Side-chain changes in a minibinder against a PIN domain protein

The target was a PIN domain-containing protein from Pseudomonadota: MSMVLDTDVMVAALRSPGGASAELLSQVLVGDRTAMASVPLFVEYESVMSRSEHLKAAGAVVADVQNLLDVLAGVIEPVEIRYLWRPQLTDADDDMVLECAANGNARHLVTFNVADFKGPAERFGVRPLTPGQMLKETKP

The starting binder had 70 residues: VFFKRFDKKRIERFRSRFIKAQAELGVRFDDDAEDDDGGDADGGNNFLAAIAAALTDDDYREFREFRRSL

Co-folded model of the target and the binder:
Amino acid sequence: MSMVLDTDVMVAALRSPGGASAELLSQVLVGDRTAMASVPLFVEYESVMSRSEHLKAAGAVVADVQNLLDVLAGVIEPVEIRYLWRPQLTDADDDMVLECAANGNARHLVTFNVADFKGPAERFGVRPLTPGQMLKETKP
Amino acid sequence: VFFKRFDKKRIERFRSRFIKAQAELGVRFDDDAEDDDGGDADGGNNFLAAIAAALTDDDYREFREFRRSL
Repeated sequence: MSMVLDTDVMVAALRSPGGASAELLSQVLVGDRTAMASVPLFVEYESVMSRSEHLKAAGAVVADVQNLLDVLAGVIEPVEIRYLWRPQLTDADDDMVLECAANGNARHLVTFNVADFKGPAERFGVRPLTPGQMLKETKP
Repeated sequence: VFFKRFDKKRIERFRSRFIKAQAELGVRFDDDAEDDDGGDADGGNNFLAAIAAALTDDDYREFREFRRSL
């Protein structure tokens, strides 16, 4: 089923290329799993992943991030931008990701911040989980 | 027009090249991979290298134009 990737998962895929985030993302890039994103979320991916601290830790340059996102843009399922604001979360960045998942009717929100999302996400029928947990779910 | 998903043939070509590149670079993923939210990829990054190796000049140009239109 469909999922939304939090930005921290995208960063972890860069910085831990043998880890669960990178494995999950590789499955998305080859079409084995479907990820969803809104335009604001996709723009945030590039902004955050291109920060010098993340590039250094990943042993990467900006072109590497651009290559990844170029492929991702071709396989990702778009979510229509709908503005439905409810002050459920204290972190505006978390609000963006949850709005994407809710508007896209995603089943899962993949994040390392499961506890922060659990209550608010469940109201929209969205289940937050880590990349490793998502890999253990049965593929559709 | 917002996102346009690539046609099936293009996705399958990338998949074939990416799987081959991963094998040649020693990149291996399985269901036992561990979560790691703050890693440090000392030296090279074979995951990113495999992505770059799987892209052709034609795919690269088209993907970049699409992404920049966002």

The site was largely helical, with nonpolar target residues such as L25, L29, V30 and V71, a patch around V39, F42 and P78, and a loop from S16 to G19. All structures and binding effects described here were computed rather than measured. Each round changed the best binder so far, called the baseline.

Round 1 introduced F3W+D37N+G39S+A41V, and the predicted verdict was improved binding. Binder loop residue F3 had made no stable contact, whereas tryptophan lay against target V39, F42, P78 and their neighbours and hydrogen-bonded to the A73 backbone. Its large ring and NH donor plausibly suited this patch, though the gain could not be assigned to one change. Binder positions 37, 39 and 41 each gave up contacts. All four changes were kept.

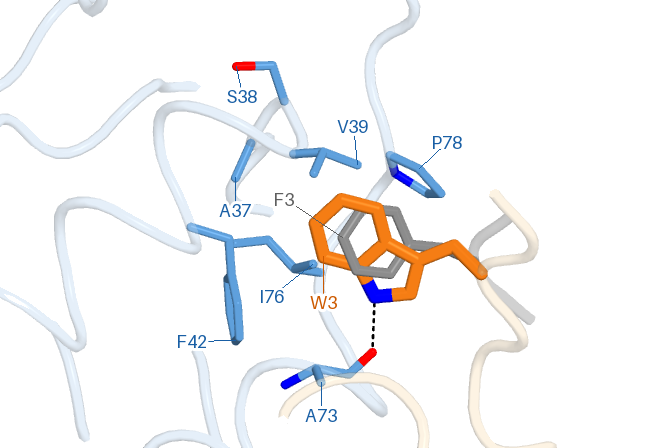
F3W, with the old side chain gray, the new one orange and target residues, including V39, F42 and P78, blue. Only one of the repeated predictions is pictured each time, with dashes for its possible hydrogen bonds; a bond that most other predictions lack is treated as absent in the text.

For round 2, V1Q+E34D+D36P, the predicted outcome was a gain of affinity. In the binder's long loop, two residues that had only grazed the target settled onto it: D34 hydrogen-bonded to target S21, and P36 rested on target D8, A12 and F112. A shorter acid and a rigid proline may have fitted the loop more closely. Binder Q1 made no lasting contact, and all three changes entered the baseline.

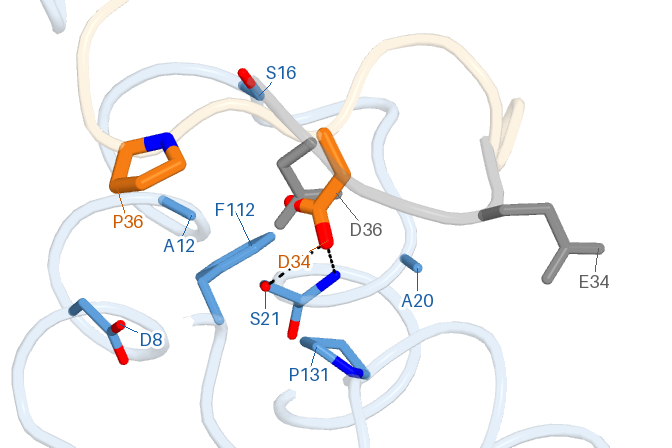
E34D+D36P near target A12, S21 and F112, with the old binder laid onto the new pose.

Carrying D34E+G38S+F47Q, the round 3 binder was predicted to bind far worse than the baseline. It could not be placed reliably, so its contacts were unknown. Possible causes were a polar glutamine replacing the ring on target P17, A22 and L25, and disturbed bonding to target S21.

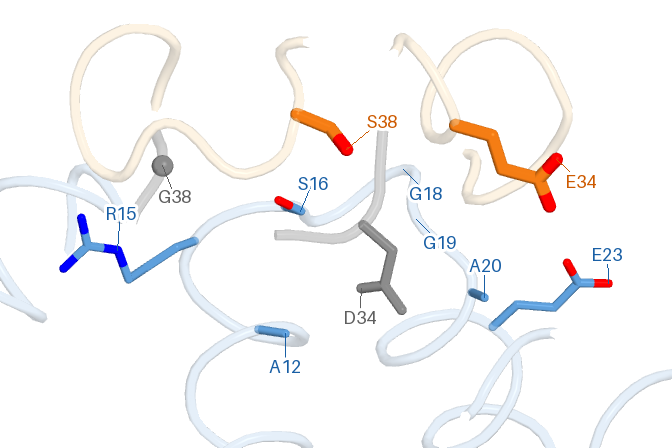
D34E+G38S near target R15, S16 and A20, with the variant laid onto the earlier pose.

In round 4, D34F+V41F+N45Q was a large impairment in the model. Phenylalanine could not reproduce the aspartate's hydrogen bonds to target S21. Binder F41 and Q45 both left target P17, and Q45 also lost the bond to the target's L14 backbone, suggesting that larger side chains fitted this loop poorly.

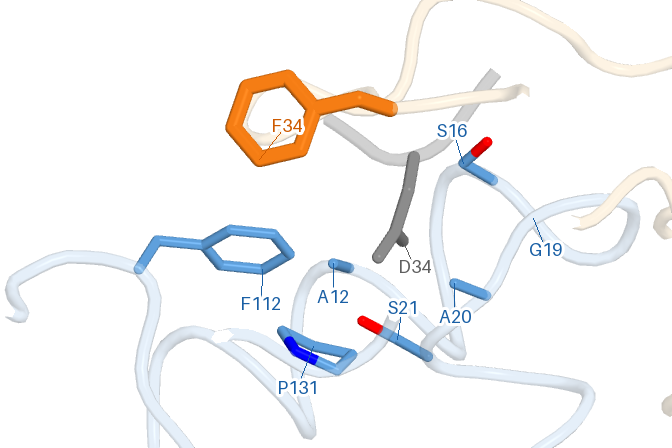
D34F beside target A20, S21 and F112.

Computed affinity following W3R+F29R+D31F+N45L, in round 5, turned out far lower. Binder R3 abandoned nearly all of the tryptophan's patch, and L45 had no amide to bond to the target backbone. These losses apparently outweighed a new salt bridge from binder R29 to target E23 and the packing of binder F31 against target L135.

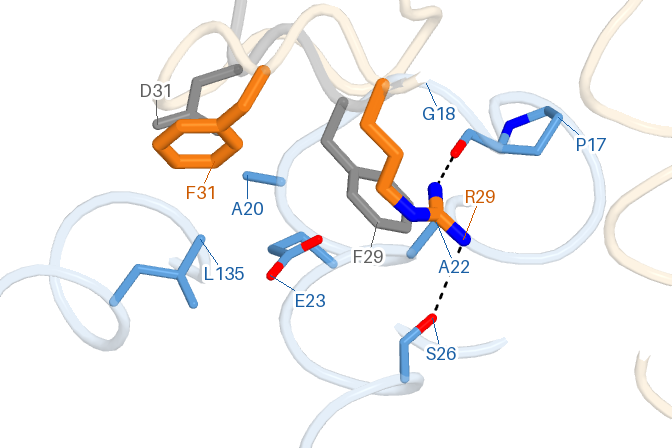
F29R+D31F near target E23, S26 and L135.

When round 6 introduced F6P+F18L+P36A+N37D, the predicted verdict was impairment. Binder P6, lacking a backbone NH, lost the hydrogen bond to target G74, along with contact with target V71. Binder L18 traded target S26 for L29, while binder A36 and D37 disengaged. Any of these could have contributed.

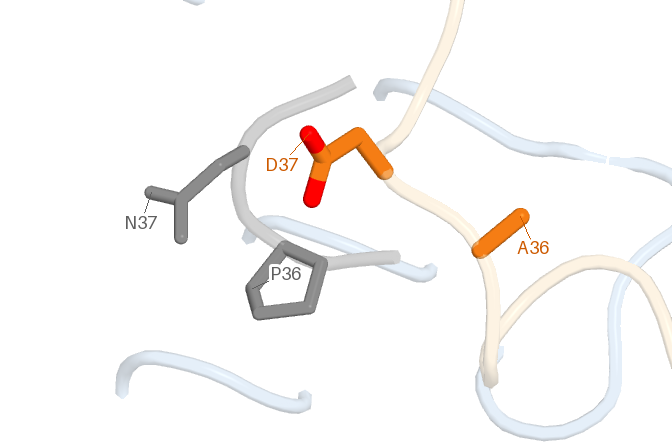
P36A+N37D, with the old binder laid onto the new pose.

For D35G alone, in round 7, the prediction was a gain of affinity, and the change was kept. Local contacts did not explain it, since glycine lost a backbone bond to target S16 and only brushed the surface. Added flexibility or reduced negative charge may have helped. Elsewhere, binder F2 gained contact with target F42 and V43.

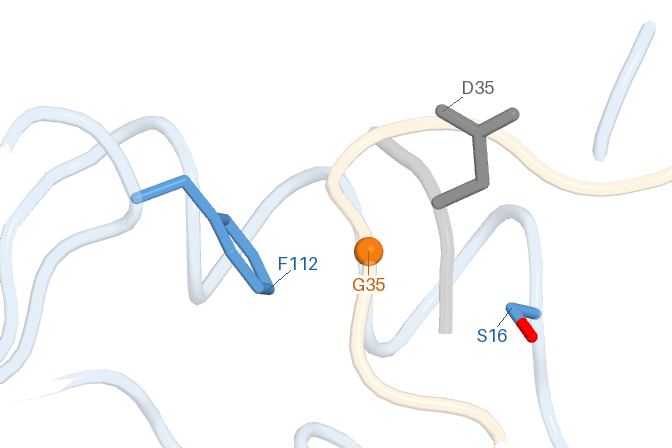
D35G beside target S16 and F112.

With D31P+G38S+F66H, the round 8 binder was expected to bind better and became the baseline. Binder D31 had sat near target E23, so proline may have relieved repulsion between the acids. Binder position 38 stayed peripheral, and position 66 still had no stable contact. The presence of G38S made it an unlikely sole cause of the round 3 result.

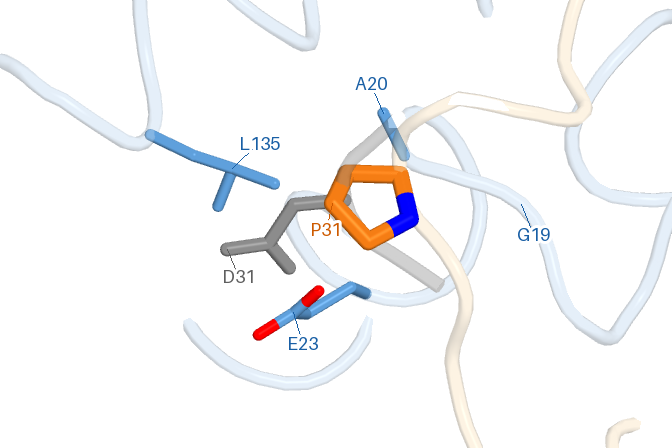
D31P near target A20, E23 and L135.

In round 9, F2L+R15E+P36T+N37S gave a large predicted impairment. In the binder's first helix, R15 had formed a salt bridge with target D32, and glutamate put a like charge there, presumably a repulsive one. Binder L2 also left target V39, F42 and V43, and binder T36 left target F112.

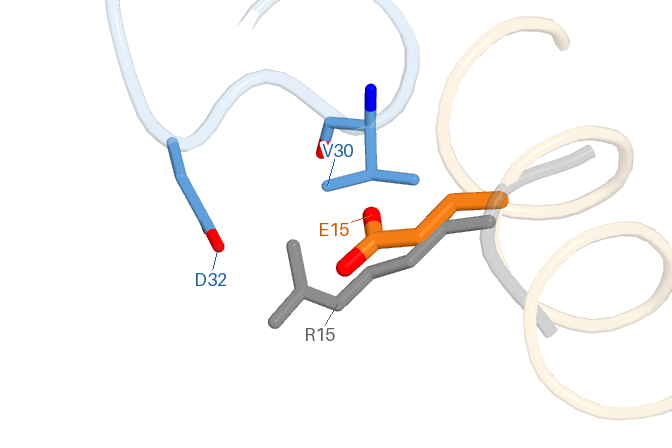
R15E facing target V30 and D32.

Modelled affinity following F47Y, in round 10, was about unchanged, and the baseline kept phenylalanine. In the binder's second helix, tyrosine added hydrogen bonds to the target backbone at A22 and S26 but lost contact with target L25. The effects may have cancelled.

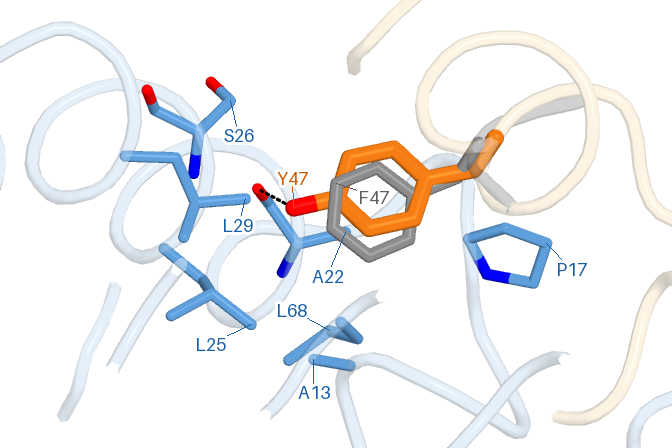
F47Y among target P17, A22, L25 and S26.

Round 11 introduced F14M+D30S+F63Y, and the computed verdict was severe impairment. Binder M14 no longer reached target L29 and V30, and Y63, in the binder's third helix, lost target V71. Since binder S30 kept the backbone bond to target G18, thinner nonpolar packing seemed the likelier cause.

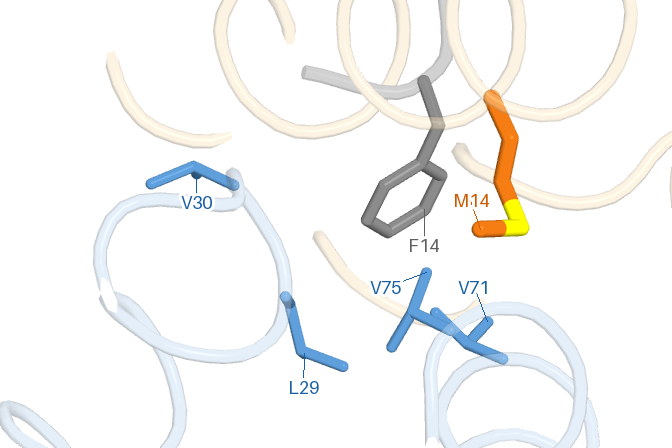
F14M near target L29, V30 and V71.

For round 12, I11V+R15Q+G35S, the predicted outcome was a loss of affinity. The shorter valine only skimmed target V75, and neutral glutamine stayed on target V30 but could not form the salt bridge with target D32. Either loss could have mattered. Binder position 35 remained marginal.

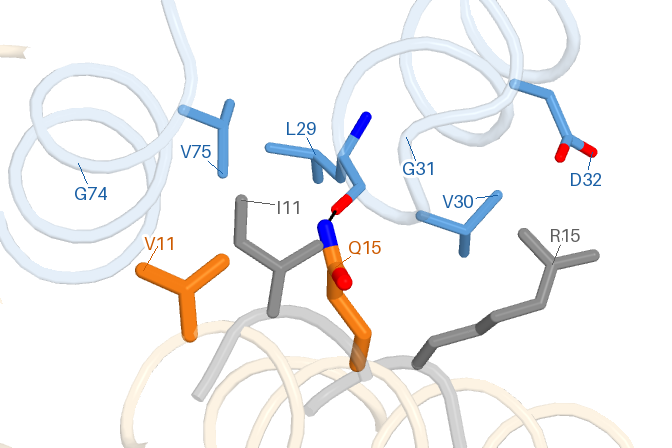
I11V+R15Q near target V30, D32 and V75.

Carrying S39R+D40N+F47M, the round 13 binder was predicted to bind far worse. Binder R39 lost a hydrogen bond to the target's A57 backbone, although binder N40 gained bonds nearby. Methionine gave up target L25 and S26, suggesting that a flexible chain covered this surface less well than either aromatic ring.

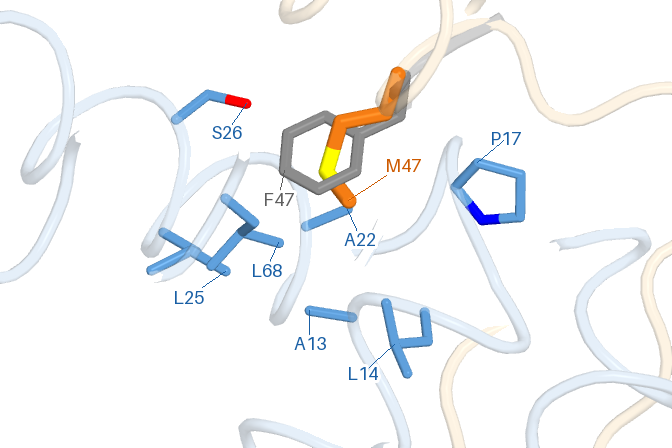
F47M among target P17, A22, L25 and S26.

In round 14, R5K+F6Y+I11D+D40N was a large modelled impairment. Binder K5 and Y6 let go of the target stretch from V71 to P78, and binder D11 put a charge beside nonpolar target V75. Binder N40 again gained contacts around target A57 and A58, apparently too little to compensate.

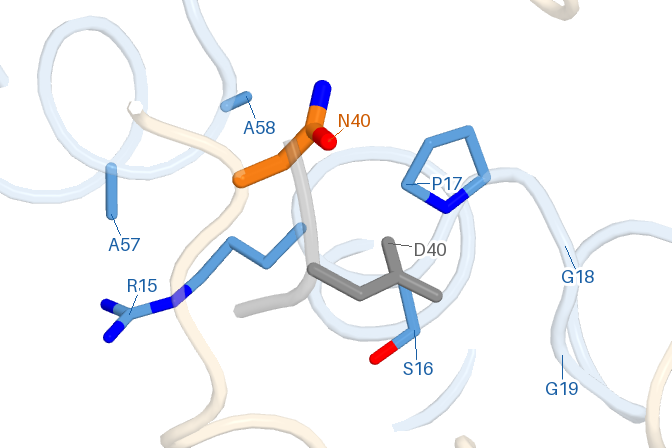
D40N near target P17, A57 and A58.

Predicted affinity after Q22V+R28N+F29Y, in round 15, turned out far lower. Binder Y29 kept target E23 but lost target G18 and A22, perhaps because its hydroxyl displaced the ring. Binder positions 22 and 28 had hardly engaged the target, so their contacts explained little of the drop.

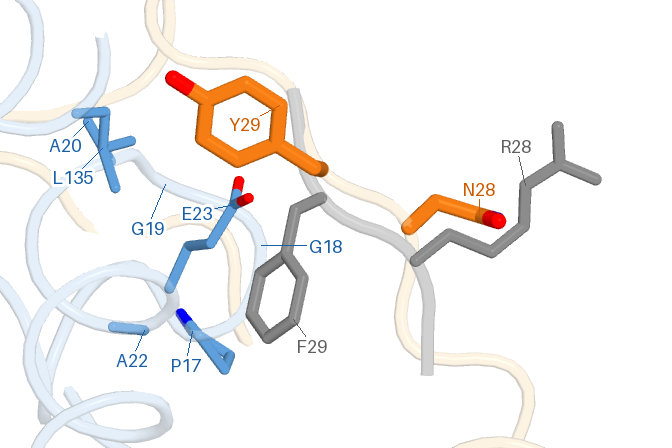
R28N+F29Y near target G18, A22 and E23.

When round 16 introduced I11T+V41E+L48E, the predicted verdict was severe impairment, and no dependable pose emerged. The replaced residues had covered target V75, P17 and L14, respectively. Polar or charged groups probably suited those nonpolar surfaces poorly, because burying them strips away bound water.

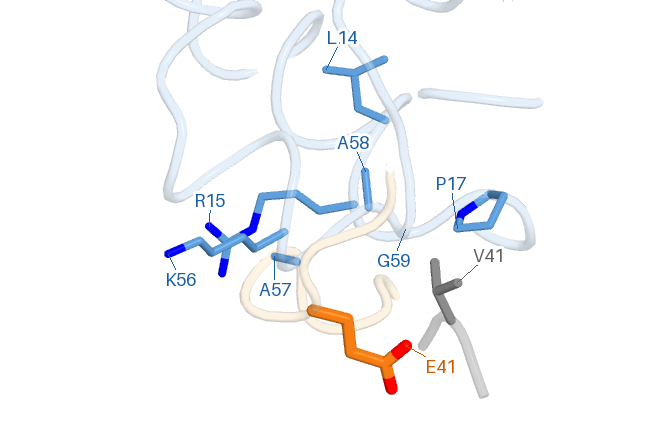
V41E near target P17 and A58, with the variant laid onto the earlier pose.

For round 17, R15Y+A33G+R67T, the computed outcome was a large loss of affinity. Tyrosine kept contact with target V30 but lacked the salt bridge to target D32, and threonine lost those to target E46 and D70. Binder A33 had been peripheral, so the missing charge pairs offered the simplest explanation.

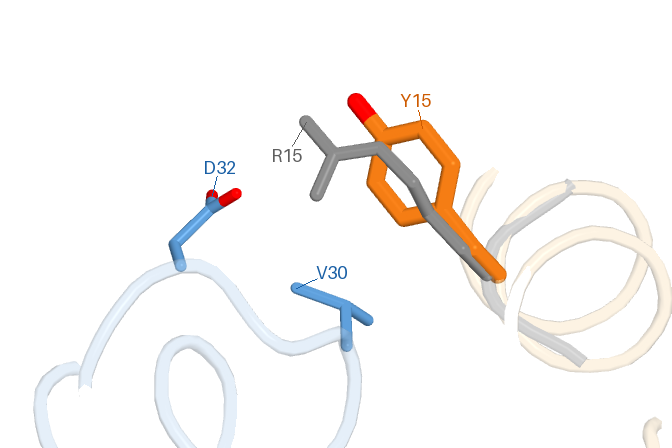
R15Y facing target V30 and D32.

With F18M alone, the round 18 binder was expected to bind worse than the baseline. In the binder's first helix, methionine kept target V30 but lost target S26, as leucine had in round 6. The ring seemed better able to span both.

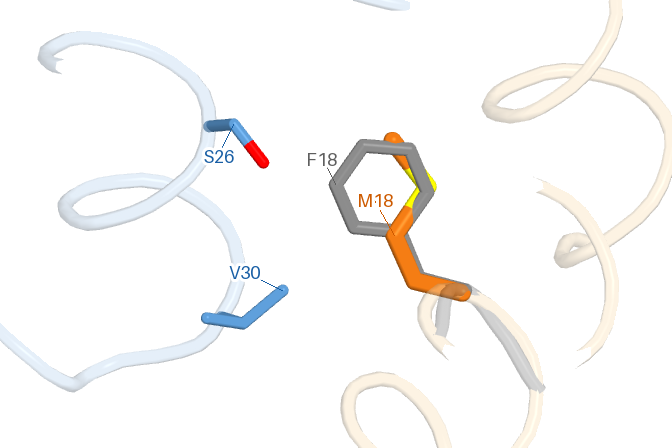
F18M beside target S26 and V30.

In round 19, K4P was a large predicted impairment. The lysine had only grazed target A73 and G74, but nearby binder F2 came away from target V39, F42 and V43. Proline may have constrained the backbone that positioned this ring.

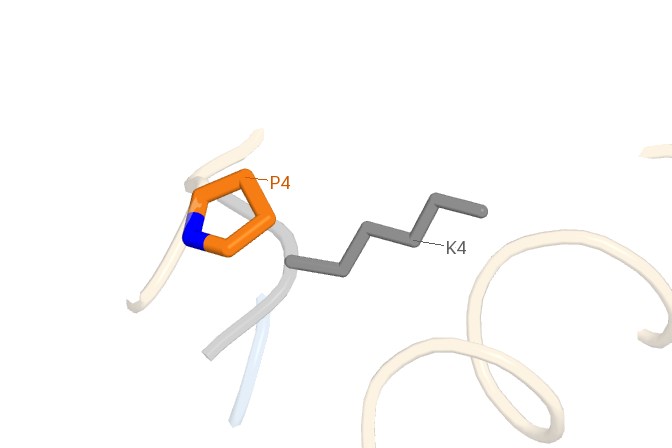
K4P in the binder.

The best design overall came from round 8 and was predicted to bind far better than the start. It combined the changes from rounds 1, 2, 7 and 8: QFWKRFDKKRIERFRSRFIKAQAELGVRFDPDADGPNSSDVDGGNNFLAAIAAALTDDDYREFREHRRSL

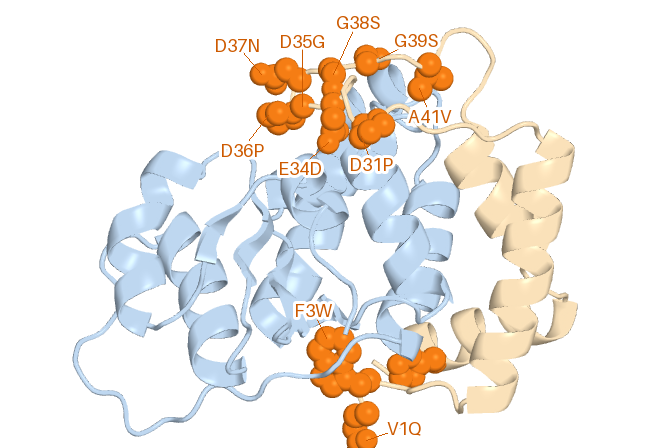
The final complex, with the target pale blue, the binder pale orange and side chains that differ from the start as orange spheres.

The predictions favored a binder that covered the target's nonpolar surfaces with rings: F2 and W3 on the target's V39 and F42 patch, F6, F14 and F63 around target V71, F18 on target V30, and F29 and F47 around target A22, with tyrosine tolerated at 47. Aliphatic binder residues I11, V41, L48, I51 and L55 completed the packing. They also favored arginine at binder positions 15 and 67, opposite target acids, and short hydrogen-bonding side chains at 34 and 45, in a loop containing P31, G35 and P36. Although most changes were tested only in groups, the predictions argued against replacing the contacting rings with flexible chains, putting charges on nonpolar patches, placing acids beside target E23 or D32, and introducing proline at binder position 4.